# A nanobody against a HigA antidote protein

A methionine on a helix, with two glutamates nearby, marked the site studied here. The target was a HigA-family addiction module antidote protein from Bacteroidota, possibly one domain of it. All structures and binding outcomes were computed, and none was measured.

Target sequence: MSTYKVIGNDGRELRPAFPTHPGEVLEMELEARELKKSSFAMDLRMYPSHFSDILKGRRGISAAIALKLEKALGIDAAFWLRMQMDYDLAIERQKLVEA

Starting nanobody: EVQLVESGGGLVQPGGSLRLSCAASGGTFGGGLMGWFRQAPGKEREFVAAIGWGYEYRAYADSVKGRFTISADNSKNTAYLQMNSLKPEDTAVYYCAKSGPGGGRDWGQGTLVTVSS

This is the structural model for those sequences.
Amino acid sequence: MSTYKVIGNDGRELRPAFPTHPGEVLEMELEARELKKSSFAMDLRMYPSHFSDILKGRRGISAAIALKLEKALGIDAAFWLRMQMDYDLAIERQKLVEA
Amino acid sequence: EVQLVESGGGLVQPGGSLRLSCAASGGTFGGGLMGWFRQAPGKEREFVAAIGWGYEYRAYADSVKGRFTISADNSKNTAYLQMNSLKPEDTAVYYCAKSGPGGGRDWGQGTLVTVSS
């Protein structure tokens, strides 16, 4: 698979958007609701270190976690899983392009 | 590296409106989260609003819901915060920030909003 630049109509290089890990959205949602990270992790019955890894993008959101977030935050599990899927695919596609 | 520049702050009467802008340059802007934060004198910095490109995601602090609207113009690499029905409690330096993987944030220099009679 070859790598190439995409040039927009104005002659400027268009670059792929950096993929967003759902942990970034989750962190913003907790801040918006003034929820403390450690207390929220405990409410989900999750070790704080595991939850921290999700927020920092080191660990993905599973279907089980997505359902917990849906119940706790009222945000559909599908939203979380779609973001995770897009992130995972973008990372793996970059590996194929660089190979 | 992304450089963020806020503008649009000023002095306004209670009930008034302002629109803040956050222009990004020097890097990739789309696909990430852009947020607004504020800090009043003597207080901790607090979250105001965030927007996520590509997912129609917007979040607002409870204190500003219904009064503030976040938006973006990707063709200009600019995010906006429309602030309506302003109150003295909204007085603060407003910062835009861009979040990225690993939990780091790039911050702008801030723009002062003063709401006073």

Numbering runs sequentially along each chain, without an antibody scheme. Initially, the binder's Leu33, Phe37, Phe47 and Ala50 surrounded that methionine, target Met28. Binder Tyr55, Tyr57 and Arg105 made polar contacts with target Asp86, Glu29 and Glu31, respectively. Each trial changed the current lead, the best design so far.

## The loops around the site

Trial 1 combined G30Y in CDR1 with G54R in CDR2. Gly30 had grazed target Ala17, and Gly54 had no steady contact. Binding was predicted to strengthen, and this became the current lead. In a shifted pose, Tyr30 lay against target Val6, Leu14, Arg15 and Pro16 and formed a backbone hydrogen bond with Ala17, while Arg54 approached target Asp86. Either larger side chain may have helped by covering more surface.

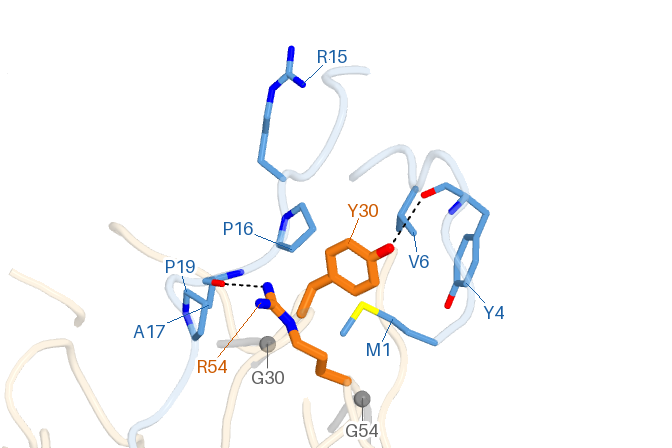
G30Y and G54R near target Val6, Arg15, Pro16 and Ala17, with old side chains gray, new ones orange and target residues blue. Dashes in these pictures mark polar contacts in a single prediction; some don't hold up in repeat predictions, and the text doesn't count them.

Trial 2 made P101L, G104R and R105L in CDR3. Pro101 had no steady contact, Gly104 brushed target Glu24, and Arg105 formed salt bridges with Glu24 and Glu31. Computed binding fell sharply, and no reliable pose emerged. Losing the charge pairing was one plausible cause.

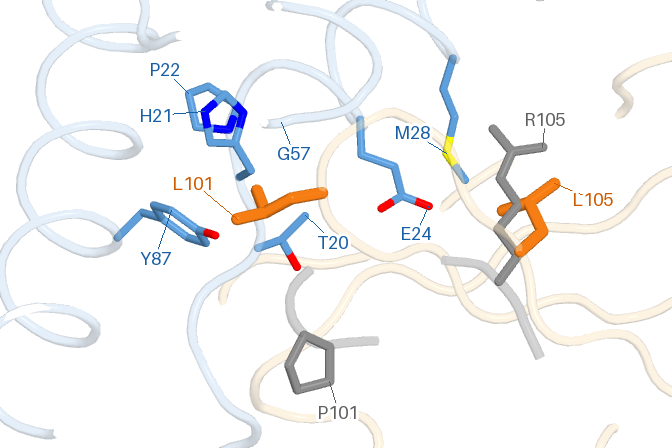
P101L and R105L, overlaid on the lead's pose, near target Glu24 and Met28.

Trial 3 joined Y30L, A50W and Y57N. Tyr30 covered the target's N-terminal segment, Ala50 skimmed Met28, and Tyr57 rested on target Val25 and Phe79 while hydrogen-bonding to Glu29. The modelled interaction became much weaker, with no dependable placement. Two aromatic contacts were at stake, and tryptophan may have crowded the methionine.

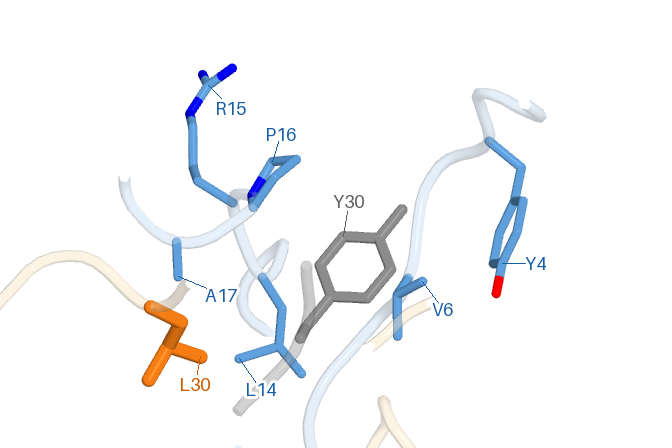
Y30L, overlaid on the lead's pose, near target Val6, Leu14 and Pro16.

Trial 4 paired L33Q with G103D. Leu33 sat against target Thr20, Glu24, Val25 and Met28, while Gly103 grazed Glu24. The pair was computed to be highly unfavorable, leaving the pose uncertain. Glutamine probably suited the greasy patch poorly, and aspartate may have repelled Glu24.

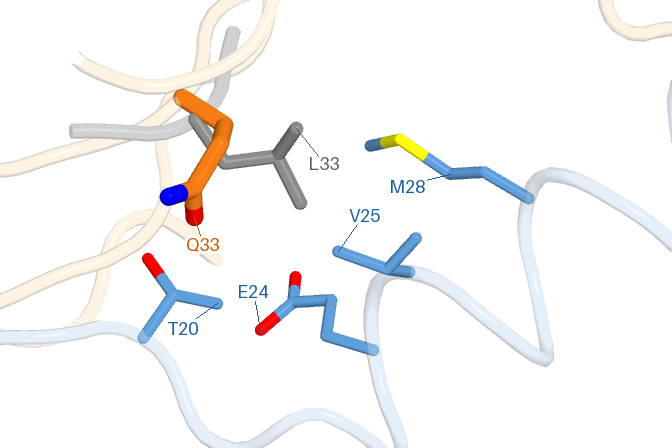
L33Q, overlaid on the lead's pose, near target Glu24, Val25 and Met28.

Trial 5 introduced T28V, G35F and G102V. Binder Thr28 lightly touched target Arg15 and Ala17, Gly35 target Met28, and Gly102 target Lys56. Predicted binding weakened greatly, and the complex could not be placed reliably. The phenylalanine may have lacked room.

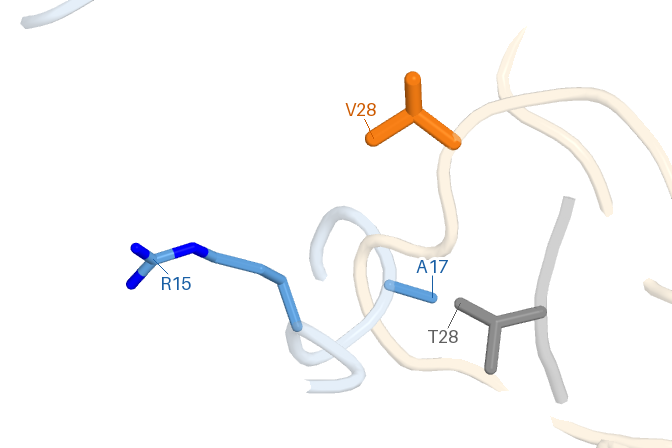
T28V, overlaid on the lead's pose, near target Arg15 and Ala17.

## The helical face and its rim

Trial 6 made G31N, G52L and S99N. Gly31 brushed target Ala17, Gly52 had no steady partner, and Ser99 hydrogen-bonded to target Glu24. Computed binding went up, and all three were carried forward. Leu52 now met target Met83, and Tyr55 gained packing on target Arg82, while both asparagines made only light contacts. The added nonpolar contact may have outweighed the lost hydrogen bond.

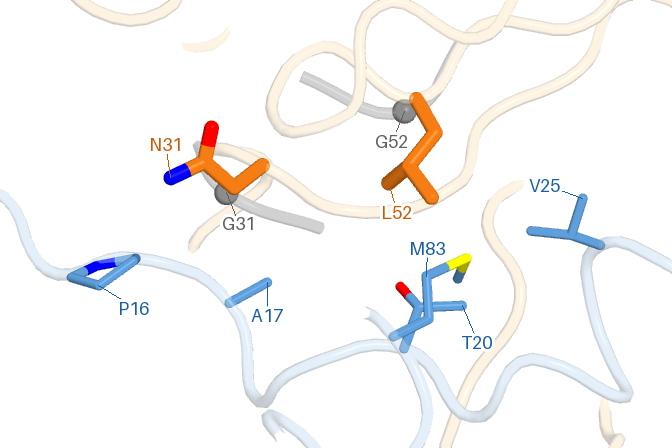
G31N and G52L near target Ala17, Thr20 and Met83.

Trial 7 tested L33P, G100D and G102N. Leu33 covered target Glu24, Val25 and Met28, while the glycines skimmed target Glu24 and Lys56. The modelled interaction got weaker. The pose moved, Pro33 missed Val25, and neither Asp100 nor Asn102 held a contact. Gains elsewhere, including a hydrogen bond from Asn99 to target Glu24, apparently did not compensate.

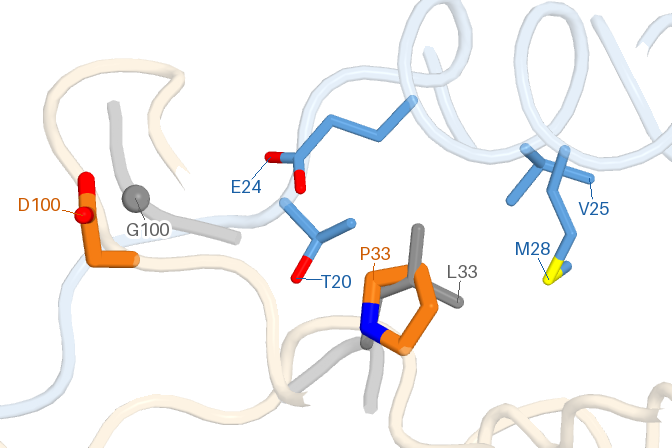
L33P and G100D near target Glu24, Val25 and Met28.

Trial 8 combined N31I, at a residue grazing target Pro16, Ala17 and Thr20, with L33S on the helical patch. Binding was predicted to weaken greatly. Ile31 remained peripheral, and Ser33 kept only target Met28. Binder Phe47 and Leu52 also lost their methionine contacts, suggesting that the hydrophobic core had loosened.

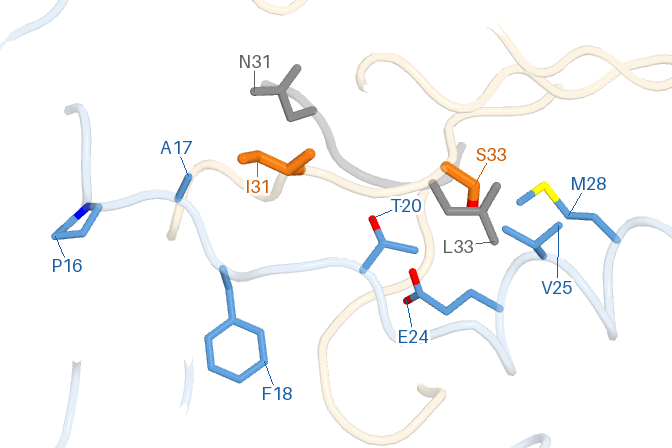
L33S and N31I near target Ala17, Glu24, Val25 and Met28.

Trial 9 paired N31P, at the same lightly touching position, with R105K, at the salt bridge to target Glu31. Computed binding dropped steeply. The binder shifted, neither new residue held a contact, and Leu33 left target Val25. Lysine may have lacked arginine's reach, or proline may have distorted CDR1.

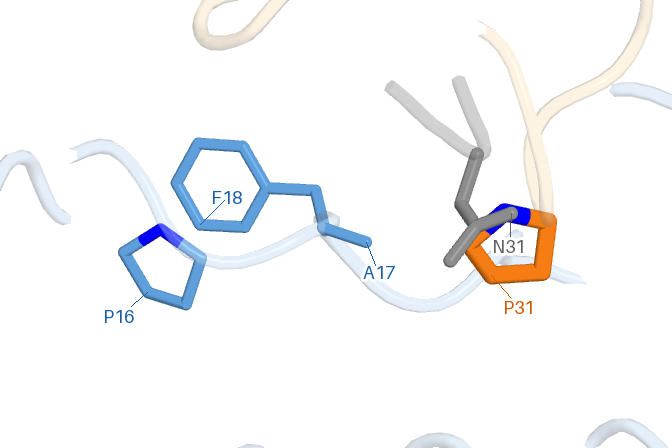
N31P near target Pro16, Ala17 and Phe18.

Trial 10 made Y57L and N99H. Tyr57 lay across target Val25, Glu29 and Phe79, and Asn99 brushed Glu24 and Met28. These changes were computed to be very unfavorable, with no convincing pose. Leucine could offer neither the ring nor the hydrogen bond to Glu29, a possible explanation.

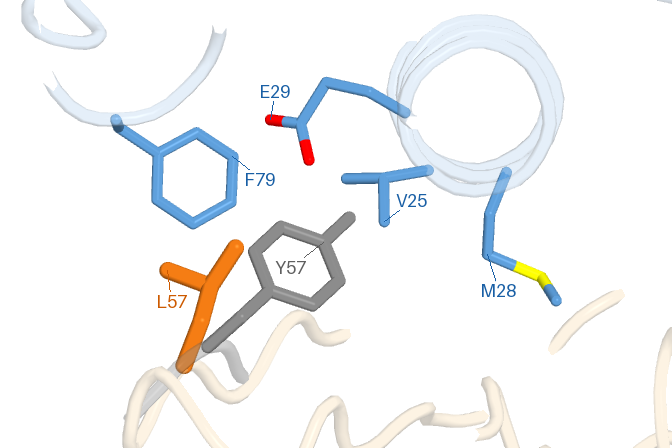
Y57L, overlaid on the lead's pose, near target Val25, Glu29 and Phe79.

Trial 11 introduced L33F on the helical patch and Y55F. Tyr55 rested on target Phe79, Arg82, Met83 and Asp86, hydrogen-bonding to the aspartate. The modelled interaction weakened severely, and its geometry was uncertain. Extra bulk at position 33 or the missing hydroxyl at 55 could have been responsible.

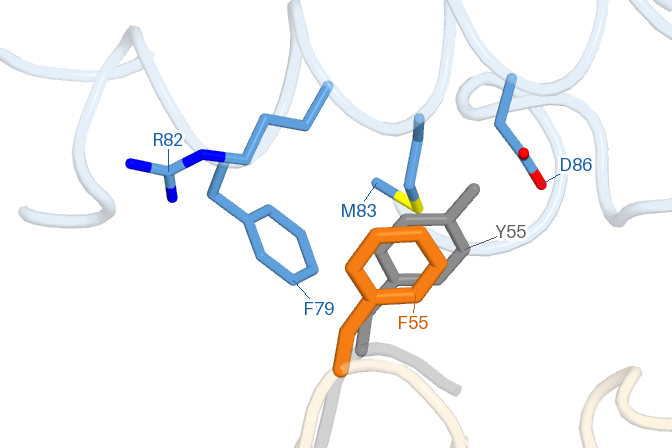
Y55F near target Phe79, Arg82, Met83 and Asp86.

Trial 12 joined N31F, G32L and R105L. Asn31 and Gly32 lightly touched the target loop around Thr20, and Arg105 paired with Glu31. Computed binding went far down. In a new pose, Phe31 met target Pro19 and made backbone hydrogen bonds with Thr20, Leu32 met Ala17, and Leu105 merely grazed Met28. The extra loop contacts apparently could not offset the shift and the lost salt bridge.

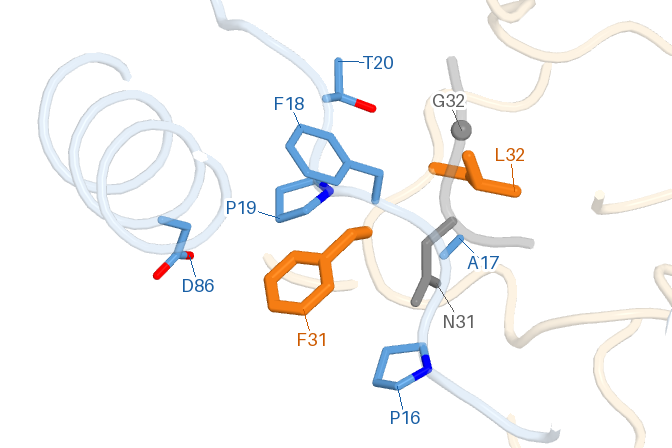
N31F and G32L near target Ala17, Pro19 and Thr20.

## CDR2 and its neighboring loops

Trial 13 tested G32N, Y57I and G102S. The glycines skimmed target Thr20 and Lys56, while Tyr57 hydrogen-bonded to Glu29. Predicted binding weakened greatly, without a trustworthy pose. As with leucine, the lost ring and hydroxyl were a likely cause.

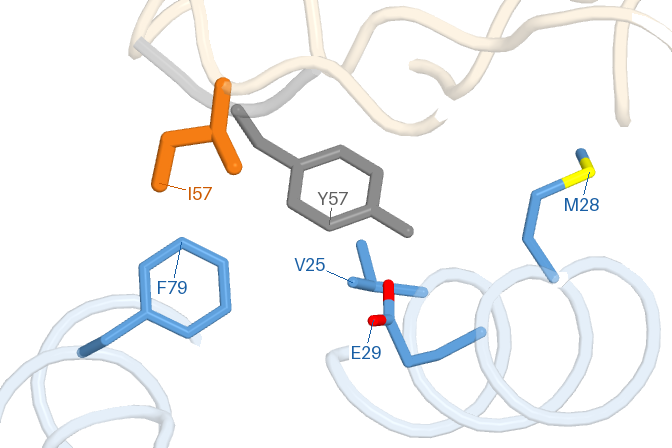
Y57I, overlaid on the lead's pose, near target Val25, Glu29 and Phe79.

Trial 14 made L33I, L52I and G100R. Leu33 covered target Glu24, Val25 and Met28, Leu52 met Met83, and Gly100 grazed Glu24. The combination was computed to be unfavorable. Ile52 kept Met83 and Arg100 only brushed Glu24, but Ile33 exchanged Met28 for Thr20. Side-chain shape therefore seemed to matter along with hydrophobicity.

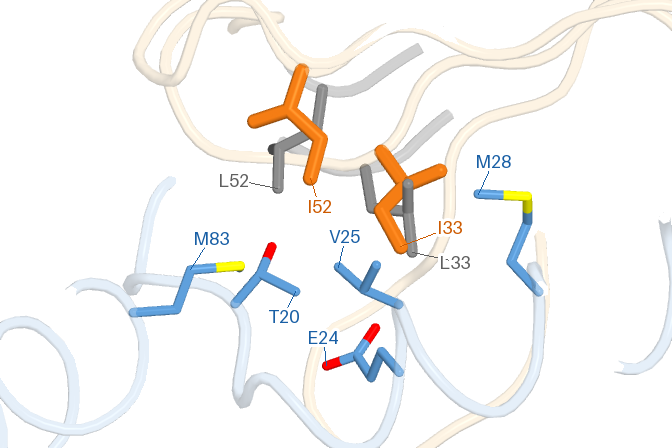
L33I and L52I near target Thr20, Val25, Met28 and Met83.

Trial 15 combined G32Q, beside target Thr20, with Y55N and Y57I, at the tyrosines bonded to target Asp86 and Glu29. Computed binding plunged, and no pose was well supported. The smaller residues probably could not cover the surface around target Phe79.

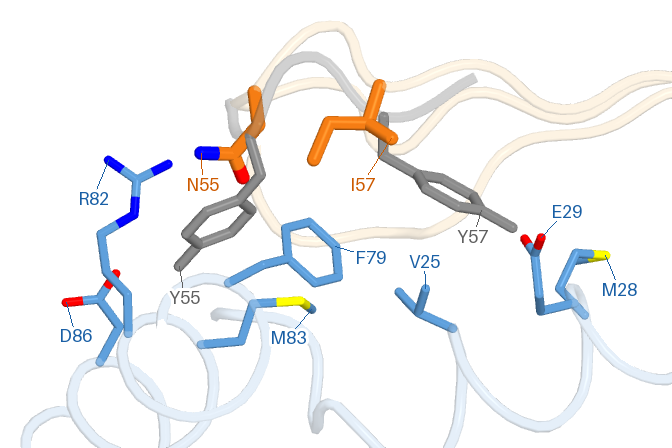
Y57I and Y55N, overlaid on the lead's pose, near target Glu29, Phe79 and Asp86.

Trial 16 introduced Y30F, Y55F and Y57K. Tyr30 by then had no steady contact, while the other tyrosines held their hydrogen bonds. The modelled interaction became far weaker, with no settled placement. A positive charge near target Glu29 apparently did not make up for the lost hydroxyls and ring.

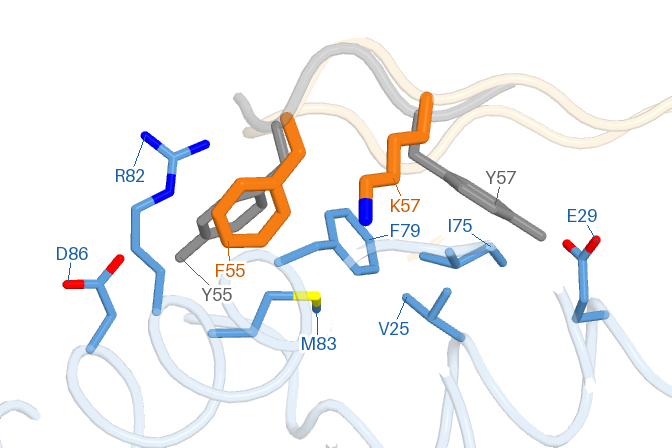
Y55F and Y57K, overlaid on the lead's pose, near target Glu29, Phe79 and Asp86.

Trial 17 paired G32S with W53E. Gly32 brushed target Thr20, and Trp53 had no steady partner. Binding was predicted to strengthen, and both changes were kept. Ser32 still only brushed Thr20 and Glu53 made no steady contact, so their contacts did not explain the gain.

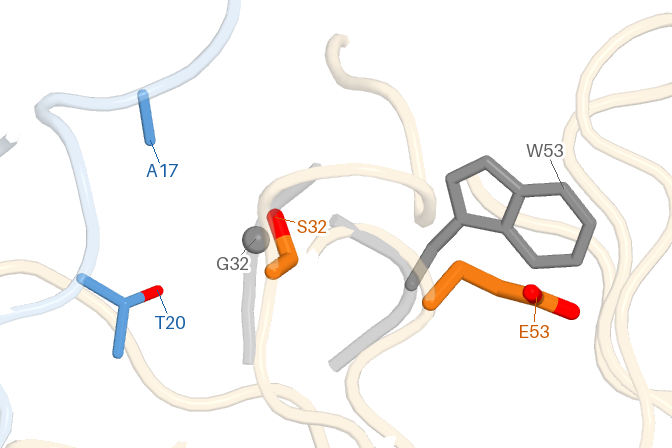
G32S and W53E near target Ala17 and Thr20.

## The assembled interface

The best design carried G30Y, N-terminal to G31N and G32S in CDR1, together with G52L, W53E, G54R and S99N. Its predicted binding was far stronger than the start's, although the modelled interface was only moderately confident.

Final nanobody: EVQLVESGGGLVQPGGSLRLSCAASGGTFYNSLMGWFRQAPGKEREFVAAILERYEYRAYADSVKGRFTISADNSKNTAYLQMNSLKPEDTAVYYCAKNGPGGGRDWGQGTLVTVSS

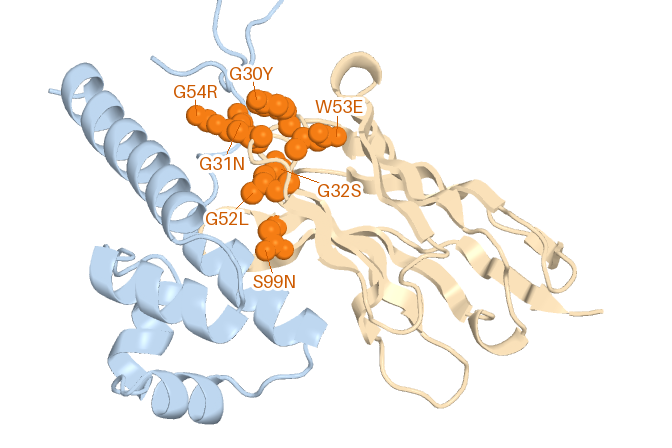
The final complex, with the target pale blue, the binder pale orange and changed side chains as orange spheres.

Because changes always came in groups, every single-position preference remains an inference. The predictions favored a hydrophobic center: binder Leu33 on target Val25 and Met28, supported by Phe47 and a small Ala50, with Leu52 on target Thr20 and Met83. They favored tyrosines at binder positions 55 and 57, whose rings met target Phe79 while they hydrogen-bonded to Asp86 and Glu29.

The target's acidic rim suited arginine, with binder Arg105 paired to Glu31 and, in the final model, Arg54 to Asp86. Binder Asn31 added a backbone hydrogen bond to target Thr20. The predictions argued against replacing Leu33, Tyr55, Tyr57 or Arg105, even conservatively, and against trading their contacts for extra packing at the edge.